The binder covers a largely nonpolar surface on a PilZ domain-containing protein: a stretch of strand and loop bearing several phenylalanines, and a neighboring loop of small side chains.

Target: MSEDSRTEQRRRTLKGGKIVFNDGFSTFDCTIRNLSEGGAKLLVASPVGIPKRFRLALDDGRSFDCETAWLGDGEIGVKFVTSD

Starting design, a 93-residue minibinder: QSLVSFMADNVEEVAKIFERLVLEAGIKPKYARINAKHVANVIRKGRRRGASEEKVFQVIYNVVYNLLGGKDPKKARRVVRRLRRKVRRLRAQ

Computed backbone of the complex, before any changes:
Amino acid sequence: MSEDSRTEQRRRTLKGGKIVFNDGFSTFDCTIRNLSEGGAKLLVASPVGIPKRFRLALDDGRSFDCETAWLGDGEIGVKFVTSD
Amino acid sequence: QSLVSFMADNVEEVAKIFERLVLEAGIKPKYARINAKHVANVIRKGRRRGASEEKVFQVIYNVVYNLLGGKDPKKARRVVRRLRRKVRRLRAQ
């Protein structure tokens, strides 16, 4: 693949989003990495203060109910939960 | 003047009071600063949405509860009670 093609794919995989909770009163910007059908890694300025459950809203319009699976420095691993 | 409207008009001072209270409660300075800004935005949204005083303080309680690790509701209630009291005194001046 050409250098321009790889750069374009990396841009498309670095998606912006918002962590949303408290009935929409609370939002934090995040970057979504490693998005899969079951979960994602979120890059955030501060994982401290983010609740166990929240809504992830991607800039592309998709959204997910999330549960925190692990915390790292500047990162949150989430699993997507189904609402039945 | 309602307390929510007063807080929104004085949001920077209210955020500083919040920051000081959570620092005293043991929250690291980085997270106290981030969440003082968070609370300022909660207050602004509260005025914009016409939210009740009780709703705004419930959200602020949730912010403190999560800052404390989601394990200490009594301490979170004490922090929020102190905030509410200090803001009422500020308005009364």

On the target, this surface runs from F21 to F28 and from A45 to P51, and the binder meets it with helices 2 and 3. All structures and binding outcomes here are computed predictions, with no experimental measurement. Each mutant changes the binder and is compared with the baseline, the best design so far, which is initially the starting design.

## Mutant 1

Binder A51, in a loop, lies against target F25. V59 in helix 3 touches target N22 and F25, and L67 grazes V48 and G49. What does A51E/V59A/L67D do?

Result: Predicted binding is much weaker, with no reliable placement of the binder. Charge beside nonpolar groups and a smaller side chain at 59 could each contribute.

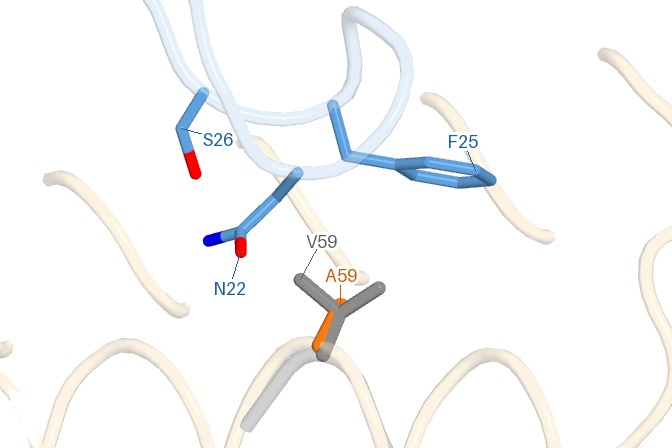
V59A near target N22, F25 and S26, overlaid on the baseline's pose, with the old side chain gray, the new one orange and target residues blue. Here and below, any dashes link polar atoms that lie close in one sampled model; the description keeps to bonds found in a majority of the models.

## Mutant 2

In helix 2, Y31 rests on target S46 and V48, and G46 skims F25. H38 contacts target F21, S26 and F28, hydrogen-bonding to S26. How does Y31L/H38M/G46V fare?

Result: It is expected to hurt badly, and the binder's position becomes uncertain. Methionine cannot replace histidine's hydrogen bond, though any of the changes may be responsible.

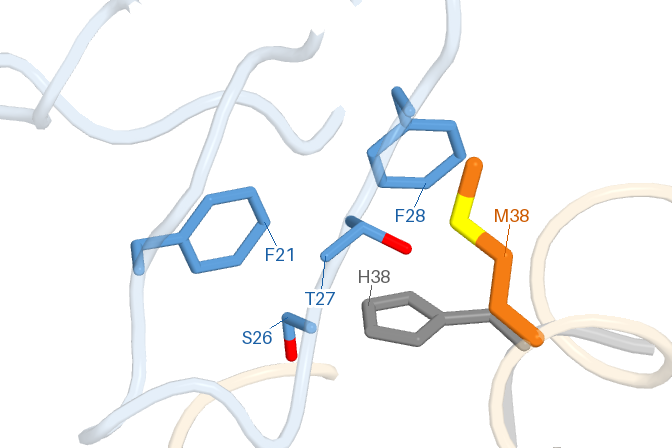
H38M near target F21, S26, T27 and F28, overlaid on the baseline's pose.

## Mutant 3

Binder I34, in helix 2, sits against target F28 and S46. What happens with its isomer, in I34L?

Result: The change is predicted to weaken binding greatly. Leucine loses F28 and only brushes S46, suggesting that the position of the branch matters even at equal size.

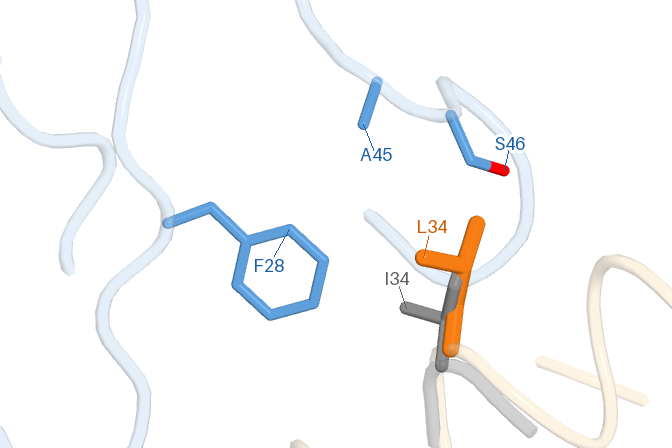
I34L with target F28, A45 and S46.

## Mutant 4

In helix 3, K55 forms a salt bridge with target D23 and touches F25. N62 hydrogen-bonds to target N22, and L67 grazes V48 and G49. What follows from K55W/N62T/L67N?

Result: The set is predicted to be strongly deleterious, and no dependable complex emerges. Tryptophan cannot form the salt bridge and threonine may not reach N22, but the effects cannot be separated.

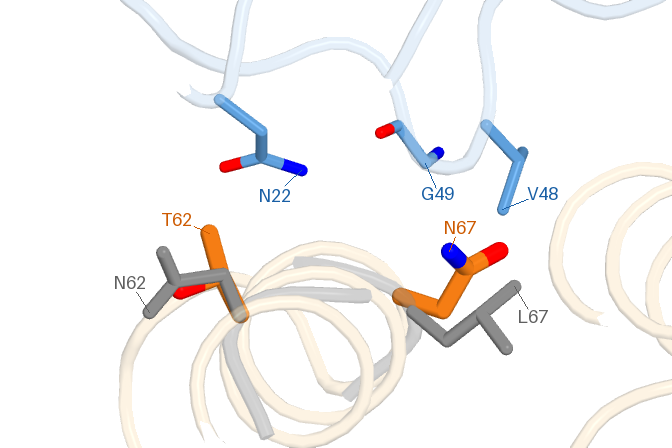
N62T/L67N near target N22, V48 and G49, overlaid on the baseline's pose.

## Mutant 5

Binder L67 has only a light hold on target V48 and G49. What about L67M?

Result: The change is predicted to be neutral, so it is not kept. Methionine settles against V48, and binder N35 gains a hydrogen bond to that residue's backbone. A flexible, nonpolar side chain seems an adequate substitute for leucine.

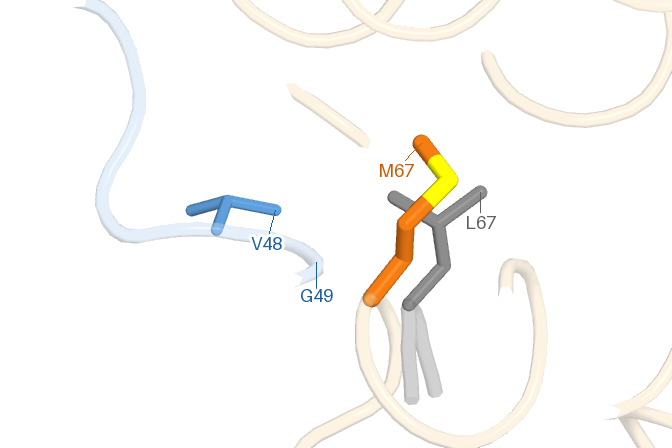
L67M with target V48 and G49.

## Mutant 6

Binder G46, in helix 2, has no side chain and just skims target F25. How does G46R compare?

Result: Predicted binding is far weaker, and the binder finds no clear position. A long, charged side chain probably crowds the space beside F25.

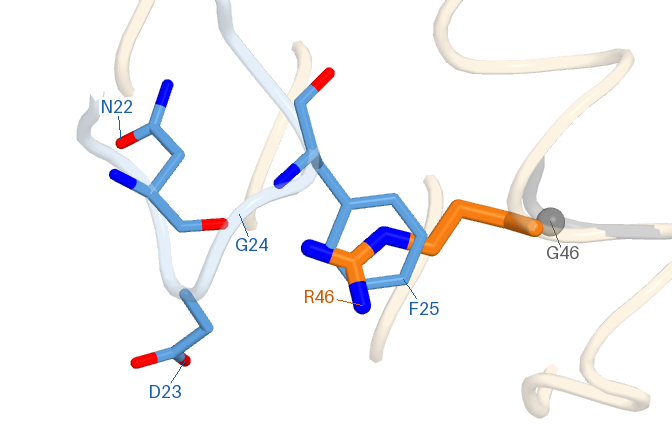
G46R near target N22, D23, G24 and F25, overlaid on the baseline's pose.

## Mutant 7

Binder K30, in helix 2, brushes target A45. N62 bonds to target N22, and L67 grazes V48 and G49. What is the effect of K30E/N62E/L67P?

Result: It is expected to hurt severely, leaving the complex unresolved. Proline may disrupt helix 3, and the glutamates may be unwelcome on a target already carrying D23.

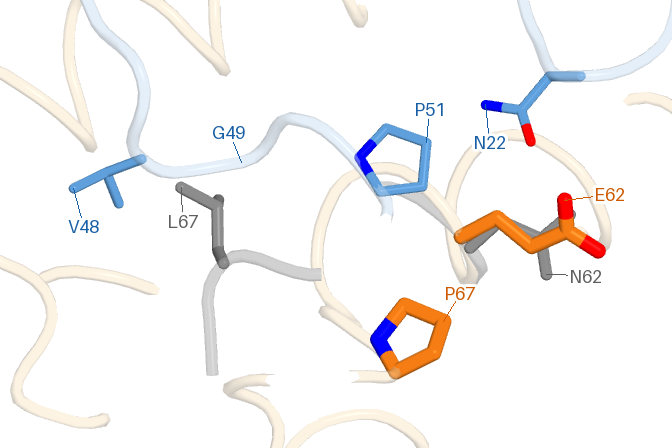
N62E/L67P near target N22, V48, G49 and P51, overlaid on the baseline's pose.

## Mutant 8

Binder K45 hydrogen-bonds to the backbone of target G24. Like A51 and V59, it also lies against target F25. Where does K45R/A51M/V59I lead?

Result: The combination is predicted to weaken binding sharply, with no trustworthy placement. Each change keeps the general chemistry but adds bulk, so together they may overfill the space around F25.

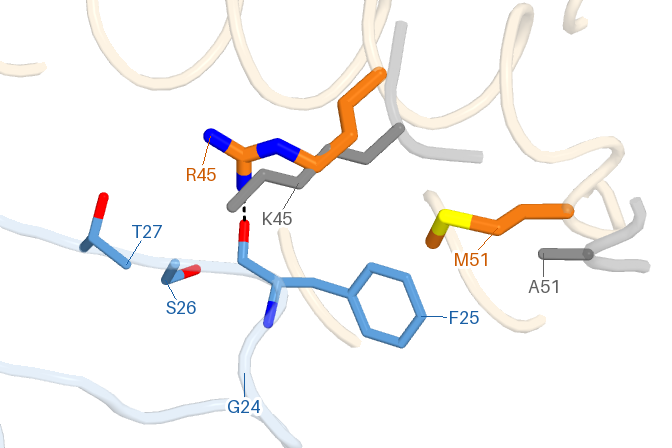
K45R/A51M with target G24, F25, S26 and T27.

## Mutant 9

Binder V42, in helix 2, presses on target F25. What happens when V42T swaps a methyl for a hydroxyl?

Result: The swap is predicted to be highly deleterious. Threonine only grazes F25 and S26, and binder H38 loses target F21, although N62 moves closer to N22 and L67 to G49. A polar group probably suits the aromatic ring poorly.

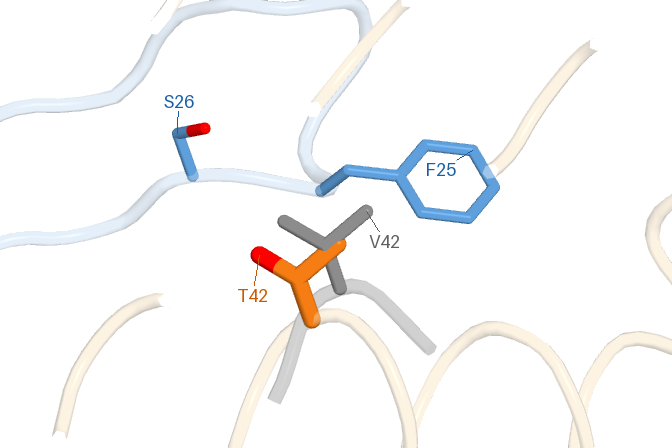
V42T with target F25 and S26.

## Mutant 10

Binder L67 still sits lightly on target V48 and G49. What does L67R do there?

Result: Predicted binding is much weaker. Arginine scarcely reaches V48, and binder Y31 loses target S46. Binder N66 trades packing against G49 for a backbone hydrogen bond, while I34 gains V48 and K55 nestles against D23. Since methionine is tolerated, the charge or extra length is the likely problem.

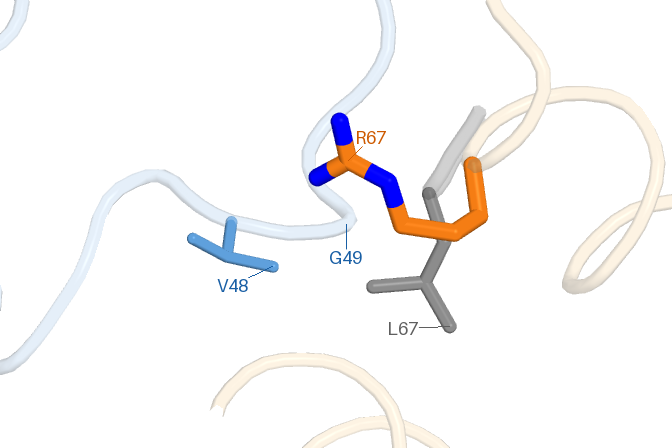
L67R with target V48 and G49.

## Mutant 11

Binder H38 spans target F21, S26 and F28, V59 touches N22 and F25, and L67 grazes V48 and G49. How does H38V/V59M/L67W fare?

Result: It is expected to hurt greatly, and no convincing arrangement appears. Valine lacks histidine's ring and its bond to S26, though the added bulk at 59 and 67 could also be responsible.

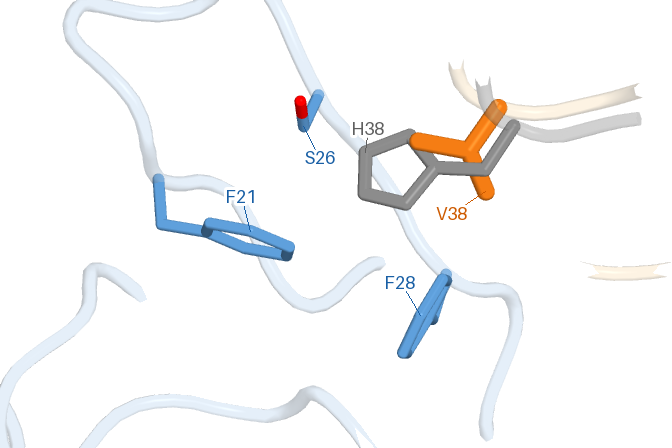
H38V with target F21, S26 and F28.

## Mutant 12

Binder L67 remains at the edge of target V48 and G49. What about L67I?

Result: Predicted binding is essentially unchanged, and the baseline stays. Isoleucine leans on V48, as methionine does. This position appears to accept nonpolar side chains of roughly leucine's size.

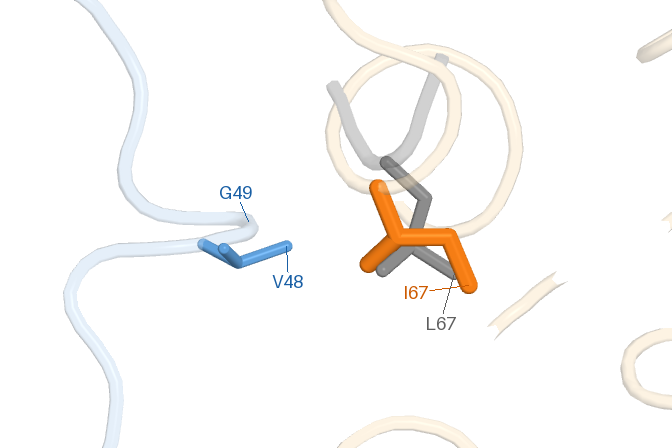
L67I with target V48 and G49.

## Mutant 13

Binder K30 brushes target A45. K45 and R49 both touch target F25 and hydrogen-bond to the backbone of G24, and R49 also to that of D23. What follows from K30F/K45V/R49D?

Result: The set is predicted to weaken binding drastically, with no reliable docking. Lost backbone bonds and a negative charge near D23 are plausible causes, but neither is tested alone.

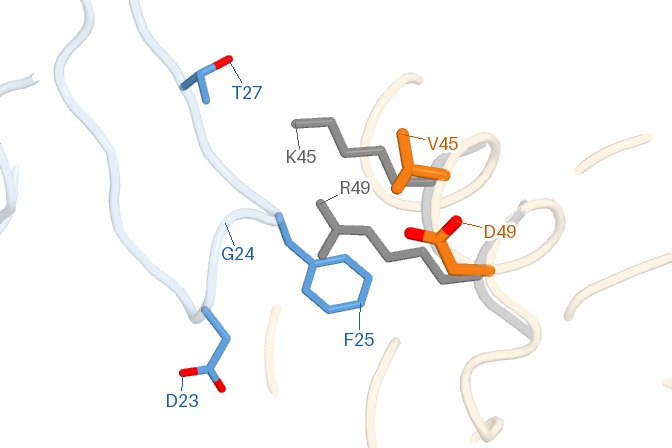
K45V/R49D near target D23, G24, F25 and T27, overlaid on the baseline's pose.

## Mutant 14

Binder N66, in helix 3, rests against target G49 and P51. What does N66D do?

Result: The change is predicted to strengthen binding, and this mutant becomes the baseline. Aspartate has nearly the same shape and touches the same residues, so the contacts do not explain the gain.

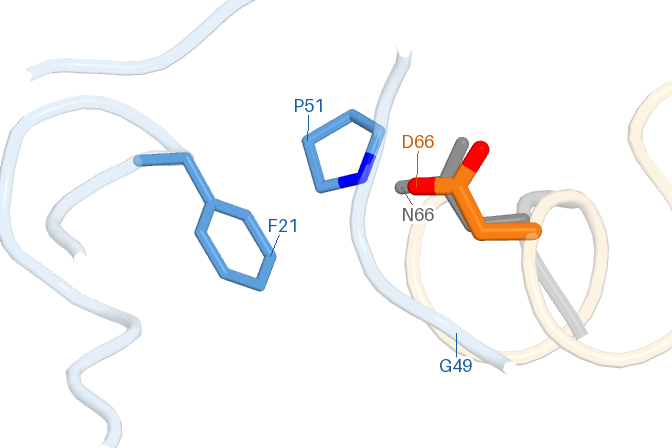
N66D with target F21, G49 and P51.

## Mutant 15

Binder L23, in helix 1, has no lasting target contact. N35, in helix 2, lightly touches target F28, S46 and V48, and G46 skims F25. How does L23K/N35H/G46A compare?

Result: It is expected to help, and all three changes join N66D in the baseline. H35 lies against F28 and G49 and hydrogen-bonds to target S46 and the V48 backbone. K23 stays away from the target, and A46 still only skims F25. Histidine's polar ring is a plausible source of the gain, though no mutant isolates it.

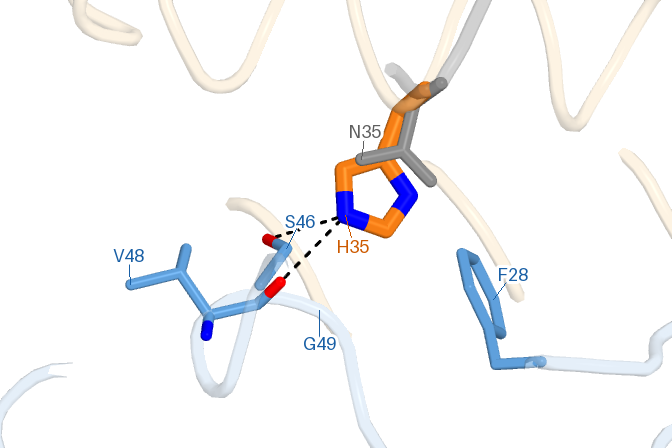
N35H with target F28, S46, V48 and G49.

## Mutant 16

Binder V42 continues to press on target F25. What happens with V42I?

Result: The change is predicted to be neutral, and valine is retained. Isoleucine keeps the F25 contact. Alongside V42T, this suggests that nonpolar character matters more here than a small difference in size.

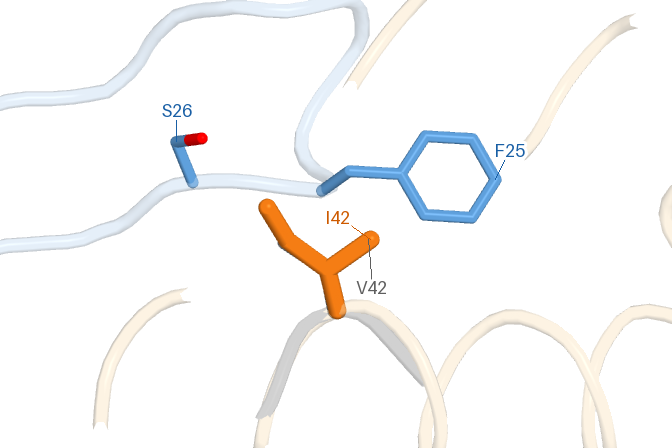
V42I with target F25 and S26.

## Mutant 17

Binder E12 in helix 1 and L83 in helix 4 have no steady target contact. H35 touches target F28 and G49 and bonds to S46 and the V48 backbone. What is the effect of E12K/H35F/L83F?

Result: Predicted binding is weaker, and the baseline stands. F35 contacts F28, V48 and G49 but loses the hydrogen bonds, and binder H38 loses target F21. The missing bonds are a likely cause, although K12 and F83, still off the interface, could act through the fold.

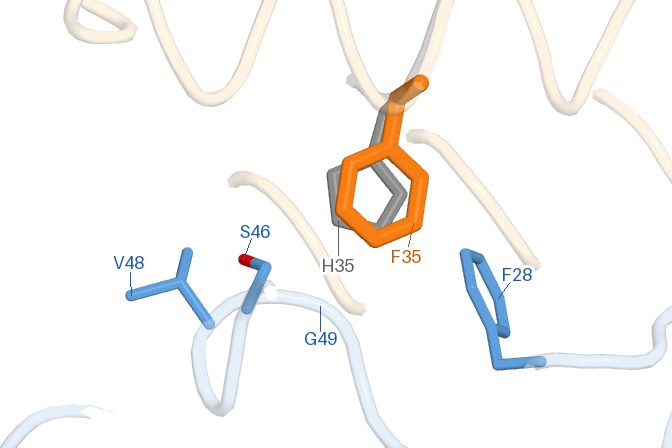
H35F with target F28, S46, V48 and G49.

## What the predictions favor

The best design overall is mutant 15, which carries L23K/N35H/G46A/N66D and is predicted to bind more strongly than the start, with a confidently modelled interface.

Final design: QSLVSFMADNVEEVAKIFERLVKEAGIKPKYARIHAKHVANVIRKARRRGASEEKVFQVIYNVVYDLLGGKDPKKARRVVRRLRRKVRRLRAQ

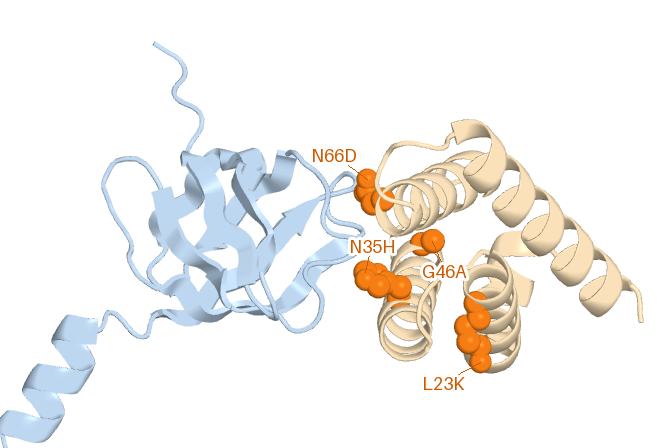
The final complex, with the target pale blue, the binder pale orange and side chains that differ from the start as orange spheres.

The predictions favor a close, nonpolar fit around target F25, formed by binder V42, A51 and V59 with the long side chains of K45, R49 and K55. Position 42 takes valine or isoleucine, and position 46 appears best kept small. Polar contacts border this patch: K45 and R49 bond to the target's G24 backbone, K55 pairs with D23, and N62 bonds to N22. Support for most of these residues comes only from combined changes.

Around target F28 and the neighboring loop, the favored design has histidines at 35 and 38, which combine ring packing with hydrogen bonds, alongside Y31 and I34. Aspartate is preferred to asparagine at 66, and position 67 accepts leucine, isoleucine or methionine. The clearest things to avoid are leucine at 34, threonine at 42, and arginine at 46 or 67, each of which alone is predicted to weaken binding greatly.